# A nanobody against a gliding motility-associated protein

A tyrosine in one of the target's loops meets the starting nanobody's CDR1, CDR2 and framework at once. Beside it lie strands carrying hydrophobic side chains and lysines. The target is a gliding motility-associated C-terminal domain-containing protein from unclassified Flavobacteriales, possibly just one domain of it. Every structure and binding effect described here is predicted by computation, not measured.

Target sequence: MKINGETGVFVPNAFTPDGDNLNEFFAPQGFGVSPEGYAFLIFDRWGEVIFESYSPFDGWNGTYKGKVVQNGTYIWKLNYKDTNGKKFQNIGKVNIIK

Starting nanobody: EVQLVESGGGLVQPGGSLRLSCAASGVTFDFVVMGWFRQAPGKGREFVATHLTNRKTDRTNYADSVKGRFTISRDNAGNSVYLQMNSLRAEDTAVYYCLFMNMDIFSTSDDFDYWGQGTQVTVSS

The two are predicted to dock like this:
């Protein structure tokens, strides 16, 4: 068996949205991610979904309903597959620091 | 056992309409995404439309390329999802796959996505 297509996915634990022009994006980083069946969601502390993406090429600019979110801790959920079709489900936290 | 069965594909002229259906069985989840991905020849599967549901929220999301032309909906019982495709274009030609994704935070990592076998949509004059 050959080991090929290893994935190295990392989700940062802090994000500083650029409030002036919103050029920075928060997203899972790394390699070996299949776009098939991809989902990346961000939740506020009340469990409301404030961002959703179904493509690994998208990212969150730190806004919800047109406004930069408040500083604090948010939860993310990531579903993805590596290039061999192996499935991963991860959750974590991100600190928003303006 | 989760099973998904798509129907409604076919051949249609540009500007025409089709309605895809996906019947789900064997599922009950509190926090789910149901939706559609498509695969054109020689390409990978890409996001088309999703319907996200939890106890507080129903939300739809669309790929930019289909926004305003496609509408996703779900029946009252939550067992079927539909994709109304209007103003079809040649670039919409693809196999359309129904997706069911468990977004429950406490799920295991091995059982989050379920797919149908696909239904062919061909837009051609």
């Amino acid at each position: 068996m050959k080991i090929n297509g290893e994935t190295g996915v990392f989700v940062p634990n802090a994000f500083t949205p650029d409030g002036d022009n919103l050029n920075e994006f928060f997203a899972p980083q790394g390699f070996g991610v299949s776009p098939e069946g991809y989902a990346f969601l961000i939740f506020d502390r009340w469990g409301e979904v404030i961002f959703e993406s179904y493509s690994p090429f998208d990212g969150w600019n730190g806004t919800y309903k047109g406004k930069v979110v408040q500083n604090g801790t948010y939860i993310w959920k990531l579903n993805y597959k590596d290039t061999n079709g192996k499935k991963f489900q991860n959750i974590g936290k991100v600190n928003i620091i303006k | 056992e989760v099973q998904l069965v798509e129907s409604g594909g076919g051949l249609v002229q540009p500007g025409g309409s089709l309605r895809l259906s996906c019947a789900a069985s064997g599922v009950t989840f509190d926090f789910v995404v149901m939706g559609w991905f498509r695969q054109a020849p020689g390409k990978g599967r890409e996001f088309v439309a999703t319907h996200l549901t939890n106890r507080k929220t129903d939300r739809t999301n669309y790929a930019d390329s289909v926004k305003g032309r496609f509408t996703i909906s779900r029946d009252n019982a939550g067992n079927s999802v539909y994709l109304q495709m209007n103003s079809l274009r040649a670039e919409d030609t693809a196999v359309y796959y129904c997706l069911f994704m468990n977004m429950d935070i406490f799920s295991t990592s091995d059982d989050f996505d379920y797919w149908g076998q696909g239904t062919q949509v061909t837009v051609s004059s």

Numbering is sequential along each chain and follows no antibody scheme. That tyrosine is the target's Tyr54. Each step alters the nanobody and is compared with the running best, initially the starting design, which only a higher-ranking variant replaces.

## CDR2, CDR3 and the target's central strands

The first step puts alanine in place of Leu52 and tyrosine in place of Arg59, both in CDR2, and the variant ranks lower. Alanine is too short to keep the leucine's contact with target Leu41. Tyrosine preserves the arginine's packing and backbone hydrogen bond at target Val49, but trades a salt bridge with target Glu52 for a hydrogen bond to Glu48. Either substitution could be responsible.

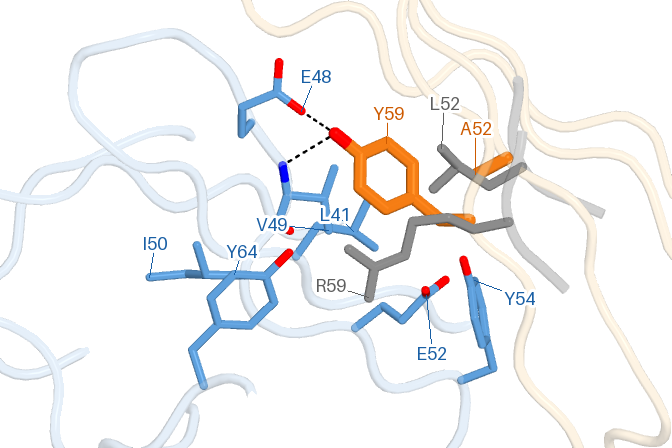
Alanine in place of Leu52 and tyrosine in place of Arg59, with old side chains gray, new ones orange, and target residues including Leu41, Glu48, Val49 and Glu52 blue. Only one of the repeated predictions is pictured each time, with dashes for its possible hydrogen bonds; the description keeps to bonds found in a majority of the models.

Histidine in place of Leu52, with tryptophan in place of Met103 in CDR3, brings a large predicted loss. Both original side chains rest on target Leu41, and the methionine also covers Ala39 and Asn79. Rigid rings may fit this surface poorly, but the variant has no reliable pose in which to check.

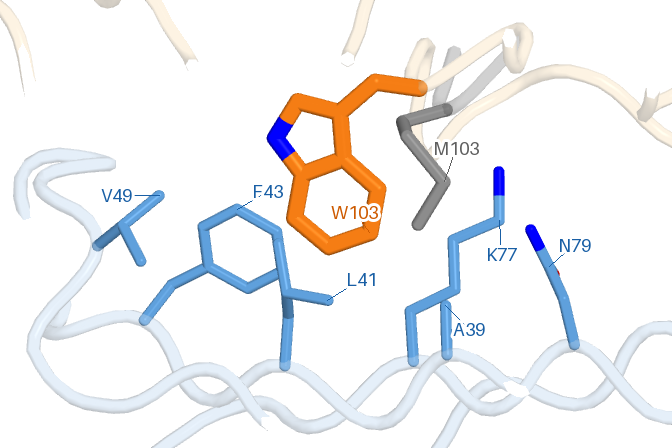
Tryptophan in place of Met103, near target Ala39, Leu41, Lys77 and Asn79.

With glutamate in place of Met103 and leucine in place of Phe112, the nanobody is expected to be a much weaker binder. Its placement on the target becomes uncertain. Glutamate would bring charge to a largely nonpolar spot, while leucine lacks the broad ring that lies across target Asn79, Tyr80, Lys87 and Gln89.

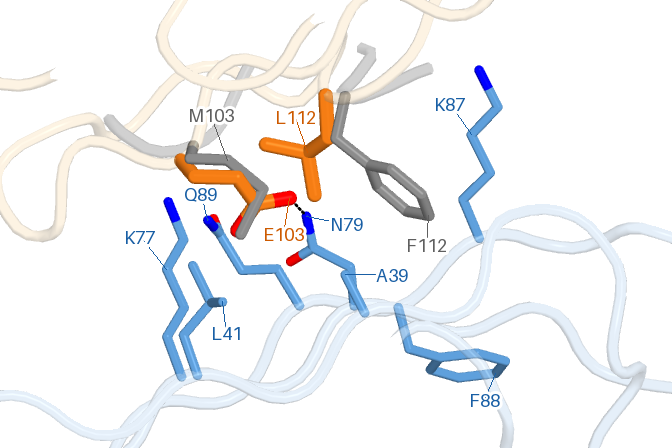
Glutamate in place of Met103 and leucine in place of Phe112, with target Leu41, Asn79, Lys87 and Gln89.

Next come lysine in place of Arg59, leucine in place of Met101 and asparagine in place of Asp110, for a predicted gain. Lysine still lies against target Val49, though without the arginine's hydrogen bond or salt bridge. In CDR3, position 101 shifts from target Gly37 and Ala39 to Asn79, and position 110 gives up a glancing contact with Lys87.

Elsewhere, the binder's Asn102 gains a backbone hydrogen bond to target Gln89, Met103 reaches target Lys77, and Ile105 reaches target Ile75, although Asp113 loses its salt bridge to target Lys81. A better-seated CDR3 may explain the result. All three substitutions pass into the running best.

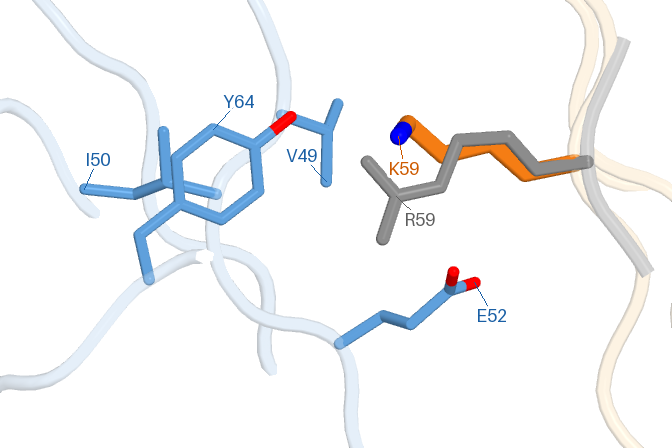
Lysine in place of Arg59, beside target Val49, Glu52 and Tyr64.

A variant with proline in place of Leu52, glutamate in place of Asp104 and serine in place of Asp113 ranks far lower. No dependable complex emerges. Proline could distort CDR2 where leucine covers target Leu41 and Val49, and serine cannot keep the salt bridge from position 113 to target Lys87. Asp104 bonds to target Lys77 through the backbone, so the effect of lengthening it is less clear.

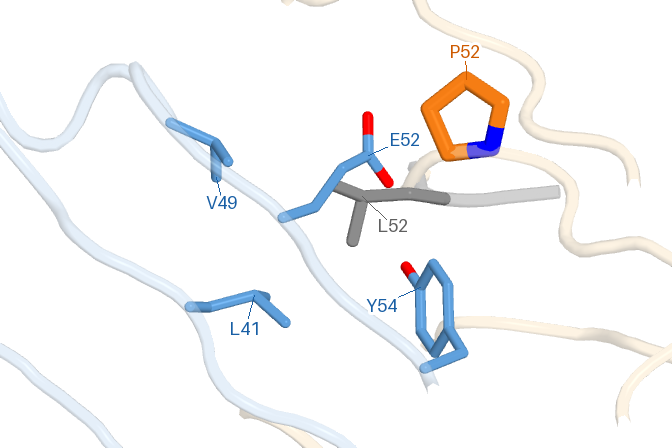
Proline in place of Leu52, overlaid on the earlier design's pose, with target Leu41, Val49 and Glu52.

## CDR3 around the target's Gln89, and CDR1 near Phe43

Histidine in place of Asn102, tryptophan in place of Met103 and serine in place of Phe112 together produce a large predicted loss. Tryptophan reaches the same target residues as methionine. Serine, however, only grazes target Gln89, where the ring also covered Asn79, Lys87 and Phe88, and position 102 loses its backbone bond. The binder's Ile105 leaves target Ile75 and Ile91 as residues 106 to 108 make new contacts, suggesting a less favorable arrangement of CDR3.

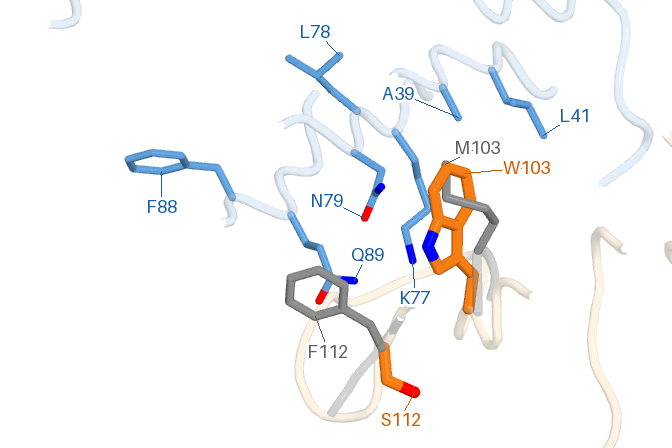
Tryptophan in place of Met103 and serine in place of Phe112, with target Leu41, Asn79, Phe88 and Gln89.

The next step combines glutamine in place of Phe31, arginine in place of Asn54 and glycine in place of Ser107, and is expected to yield a weaker binder. In CDR1, the polar glutamine scarcely meets target Phe43 and Val49, against which the ring had packed, and the binder's Leu52 slips off target Leu41. Arginine adds a hydrogen bond to the backbone of target Gly47, while position 107 remains marginal. The lost hydrophobic cover plausibly outweighs the new polar contacts.

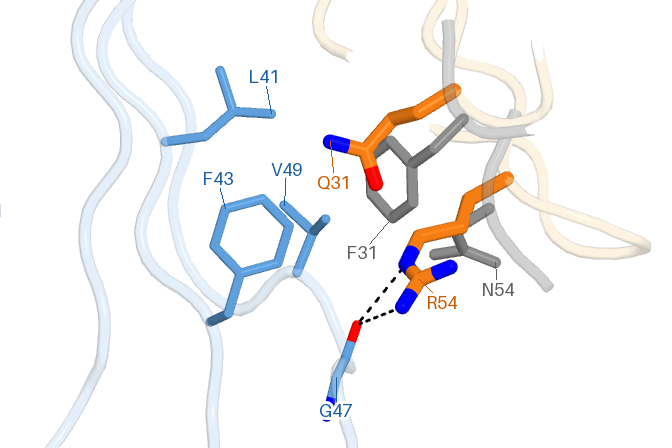
Glutamine in place of Phe31 and arginine in place of Asn54, near target Phe43, Gly47 and Val49.

Asparagine in place of Lys56, paired with glutamate in place of Phe112, ranks lower. Position 56, in CDR2, has no lasting contact in either form, which points toward position 112. Glutamate there merely brushes target Gln89, giving up the ring's packing without forming a salt bridge to nearby Lys87.

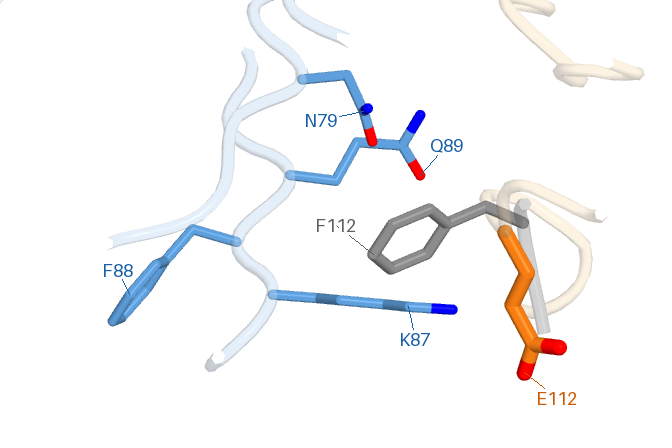
Glutamate in place of Phe112, with target Asn79, Lys87, Phe88 and Gln89.

When glutamate in place of Phe112 is combined instead with glutamate in place of Thr50, the predicted loss is large. The small CDR2 threonine sits against target Tyr54, and a longer, charged side chain may be hard to accommodate there. That could account for the steeper fall, although the pose is too uncertain to show it.

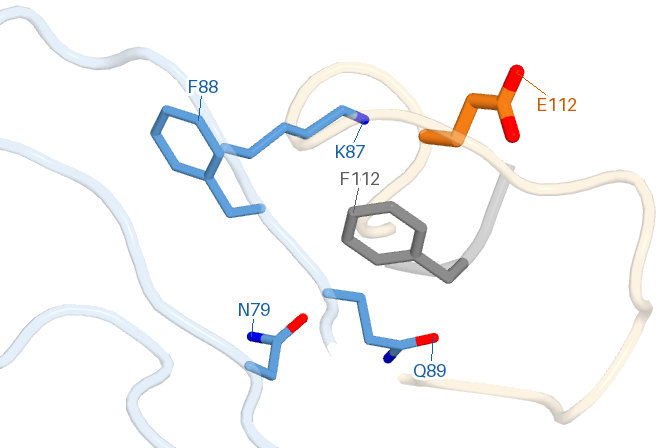
Glutamate in place of Phe112, superposed on the earlier design's pose, with target Asn79, Lys87 and Gln89.

## The hydrophobic patch around the target's Phe43

Glycine in place of Ile105, threonine in place of Phe106 and phenylalanine in place of Asp113 are expected to make a far weaker binder. Glycine removes the side chain that lies on target Phe43, Ile75 and Ile91, and phenylalanine removes the charge paired with target Lys87. Phe106 has no stable contact but may help shape CDR3. The variant finds no convincing pose.

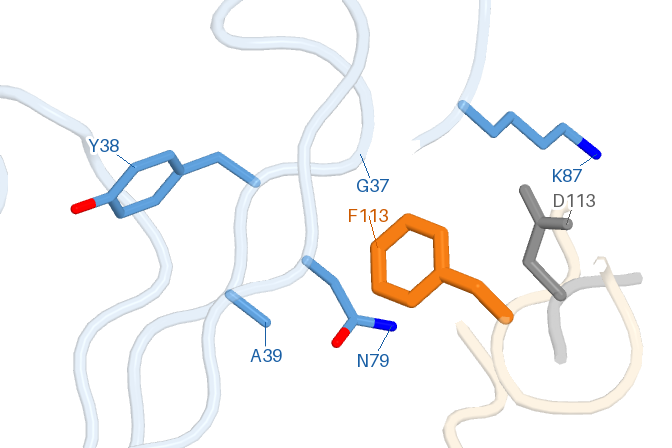
Phenylalanine in place of Asp113, near target Gly37, Asn79 and Lys87.

With leucine in place of Phe31 and arginine in place of Leu101, the design ranks far lower. Its binding mode is again unresolved. Leucine offers target Phe43 and Val49 a smaller but still nonpolar partner. Arginine is the sharper chemical change, bringing a long, charged side chain to where leucine rests on target Asn79.

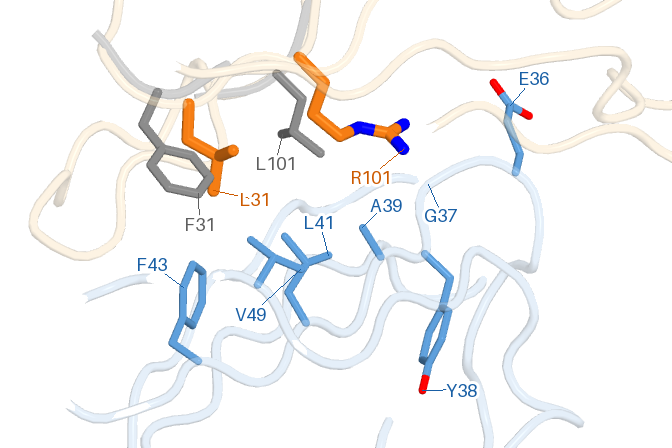
Leucine in place of Phe31 and arginine in place of Leu101, with target Gly37, Ala39, Phe43 and Val49.

Valine in place of Leu99 and leucine in place of Ile105, both in CDR3, give a design that ranks higher. Position 99 loses only a faint contact with target Gly37. Leu105 keeps target Phe43 and Ile91 and exchanges Ile75 for Lys77, whose long aliphatic stem can also support packing.

The binder's Phe31 now reaches target Leu41, while Lys59 and Asn61 hydrogen-bond to target Tyr64 and the Glu52 backbone, respectively. Some CDR3 contacts disappear, including the backbone bond from Asn102, so the contacts offer no single explanation. This variant becomes the running best.

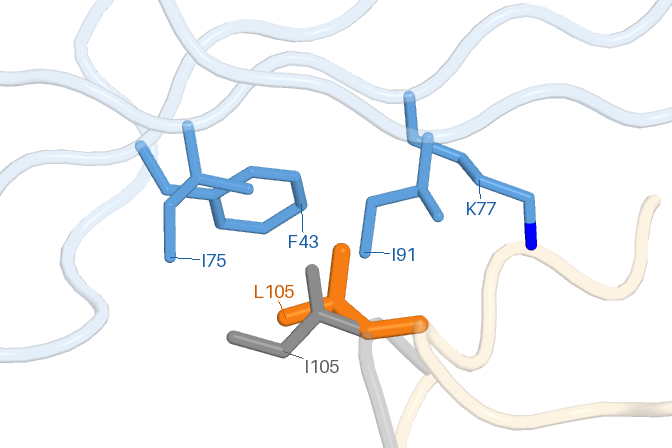
Leucine in place of Ile105, among target Phe43, Ile75, Lys77 and Ile91.

## The strand bearing the target's Lys87

A large predicted loss follows methionine in place of Lys59 and glutamine in place of Phe112. Methionine could still lie on target Val49 but cannot donate the hydrogen bond to Tyr64. Glutamine replaces a ring that now spans target Asn79, Tyr80, Lys81, Lys87 and Gln89. No trustworthy pose remains to separate their effects.

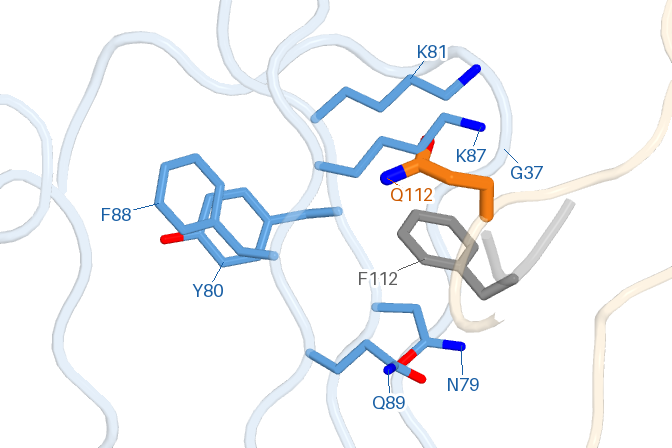
Glutamine in place of Phe112, laid onto the earlier design's pose, with target Asn79, Tyr80, Lys81, Lys87 and Gln89.

The variant with asparagine in place of Ser107 and histidine in place of Phe112 also ranks far lower. It cannot be placed with confidence. Because Ser107 only skims target Gln89, suspicion falls on histidine: it is aromatic, but probably too small and polar to stand in for phenylalanine.

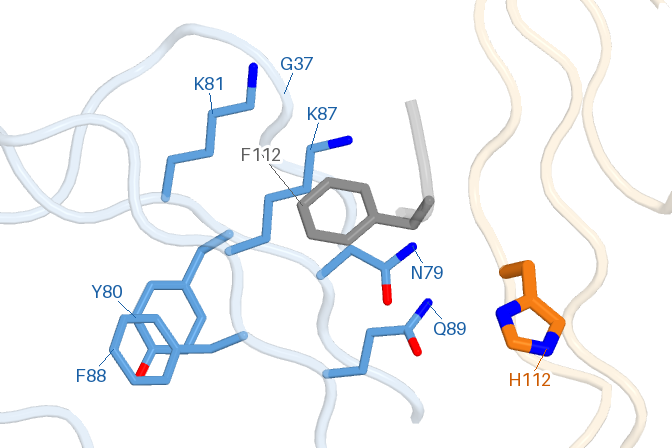
Histidine in place of Phe112, beside target Asn79, Lys81, Lys87 and Gln89.

With leucine in place of Phe31 and methionine in place of Asn110, the nanobody is expected to be a stronger binder. Leucine keeps target Phe43 but lets go of Leu41 and Val49. Where asparagine hardly touched the target, methionine lies along Lys87, Phe88 and Gln89 and makes a backbone hydrogen bond to Lys87, the likelier source of the gain. The binder's Asn54 also bonds to the backbone of target Gly47, and Leu105 reaches target Ile75.

Both substitutions enter the running best. Leucine's success here suggests that arginine at 101 drove the earlier loss, though the surrounding sequence differs.

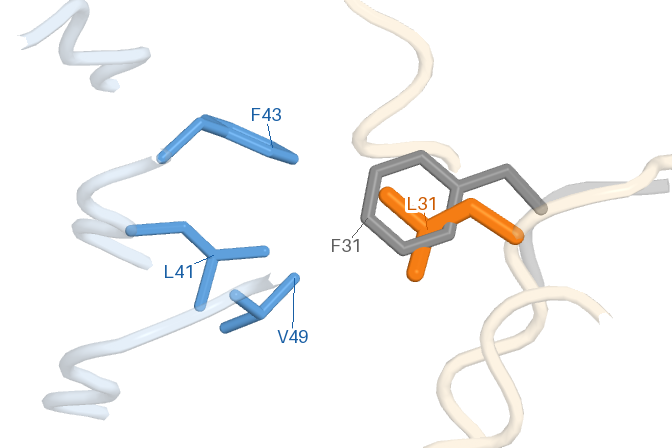
Leucine in place of Phe31, with target Leu41, Phe43 and Val49.

Serine in place of Arg55 and alanine in place of Ser109 bring a predicted loss. The CDR2 arginine only grazed target Trp46, and alanine preserves the backbone hydrogen bond to target Gln89, so these direct contacts explain little. Elsewhere, the binder's Asn54, Leu105 and Phe112 lose target Gly47, Ile75 and Phe88, respectively. New contacts, including a salt bridge from the binder's Asp111 to target Lys87, apparently do not compensate.

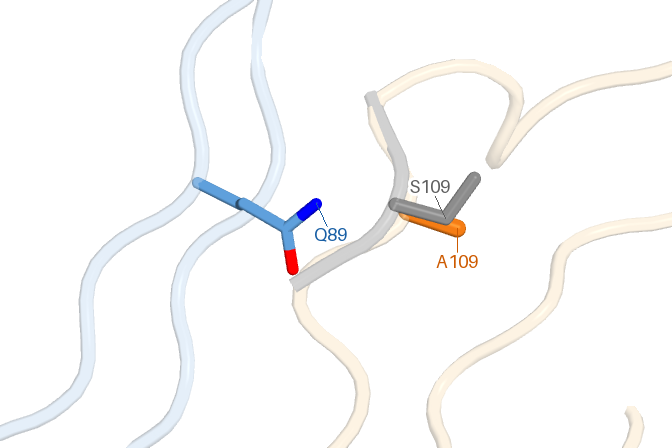
Alanine in place of Ser109, next to target Gln89.

## What the target asks of a binder

The best design overall carries Leu31, Lys59, Val99, Leu101, Leu105 and Met110. It ranks far higher than the starting nanobody, and its interface is predicted with confidence.

Final nanobody: EVQLVESGGGLVQPGGSLRLSCAASGVTFDLVVMGWFRQAPGKGREFVATHLTNRKTDKTNYADSVKGRFTISRDNAGNSVYLQMNSLRAEDTAVYYCVFLNMDLFSTSMDFDYWGQGTQVTVSS

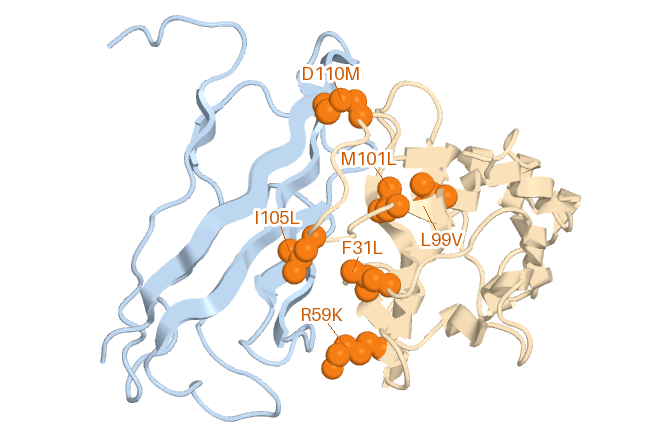
The whole final complex, with the target pale blue, the nanobody pale orange and side chains that differ from the start as orange spheres.

Since substitutions always come in groups, preferences at single positions remain inferences. The predictions favor a largely hydrophobic CDR3: phenylalanine at 112 and methionine at 110 over target Lys87, Phe88 and Gln89; methionine at 103 over target Ala39 and Leu41; leucine at 105 on target Phe43, Ile75 and Ile91; and leucine at 101 by target Gly37 and Tyr54. Backbone hydrogen bonds to target Lys77, Asn79, Lys87 and Gln89 accompany this packing, and the binder's Asp113 pairs with target Lys81 and Lys87.

Outside CDR3, they favor a nonpolar residue at 31 against target Phe43, leucine at 52 on target Leu41 and Val49, and lysine at 59 reaching target Tyr64. The binder's Val33, Phe47, Thr50 and Asn61 surround target Tyr54.

They argue against replacing Phe112, Met103, Leu52 or Asp113, removing the side chain at 105, or introducing charge at 50 or 101. Despite its many charged residues, this site is predicted mainly to reward close nonpolar packing supported by backbone hydrogen bonds.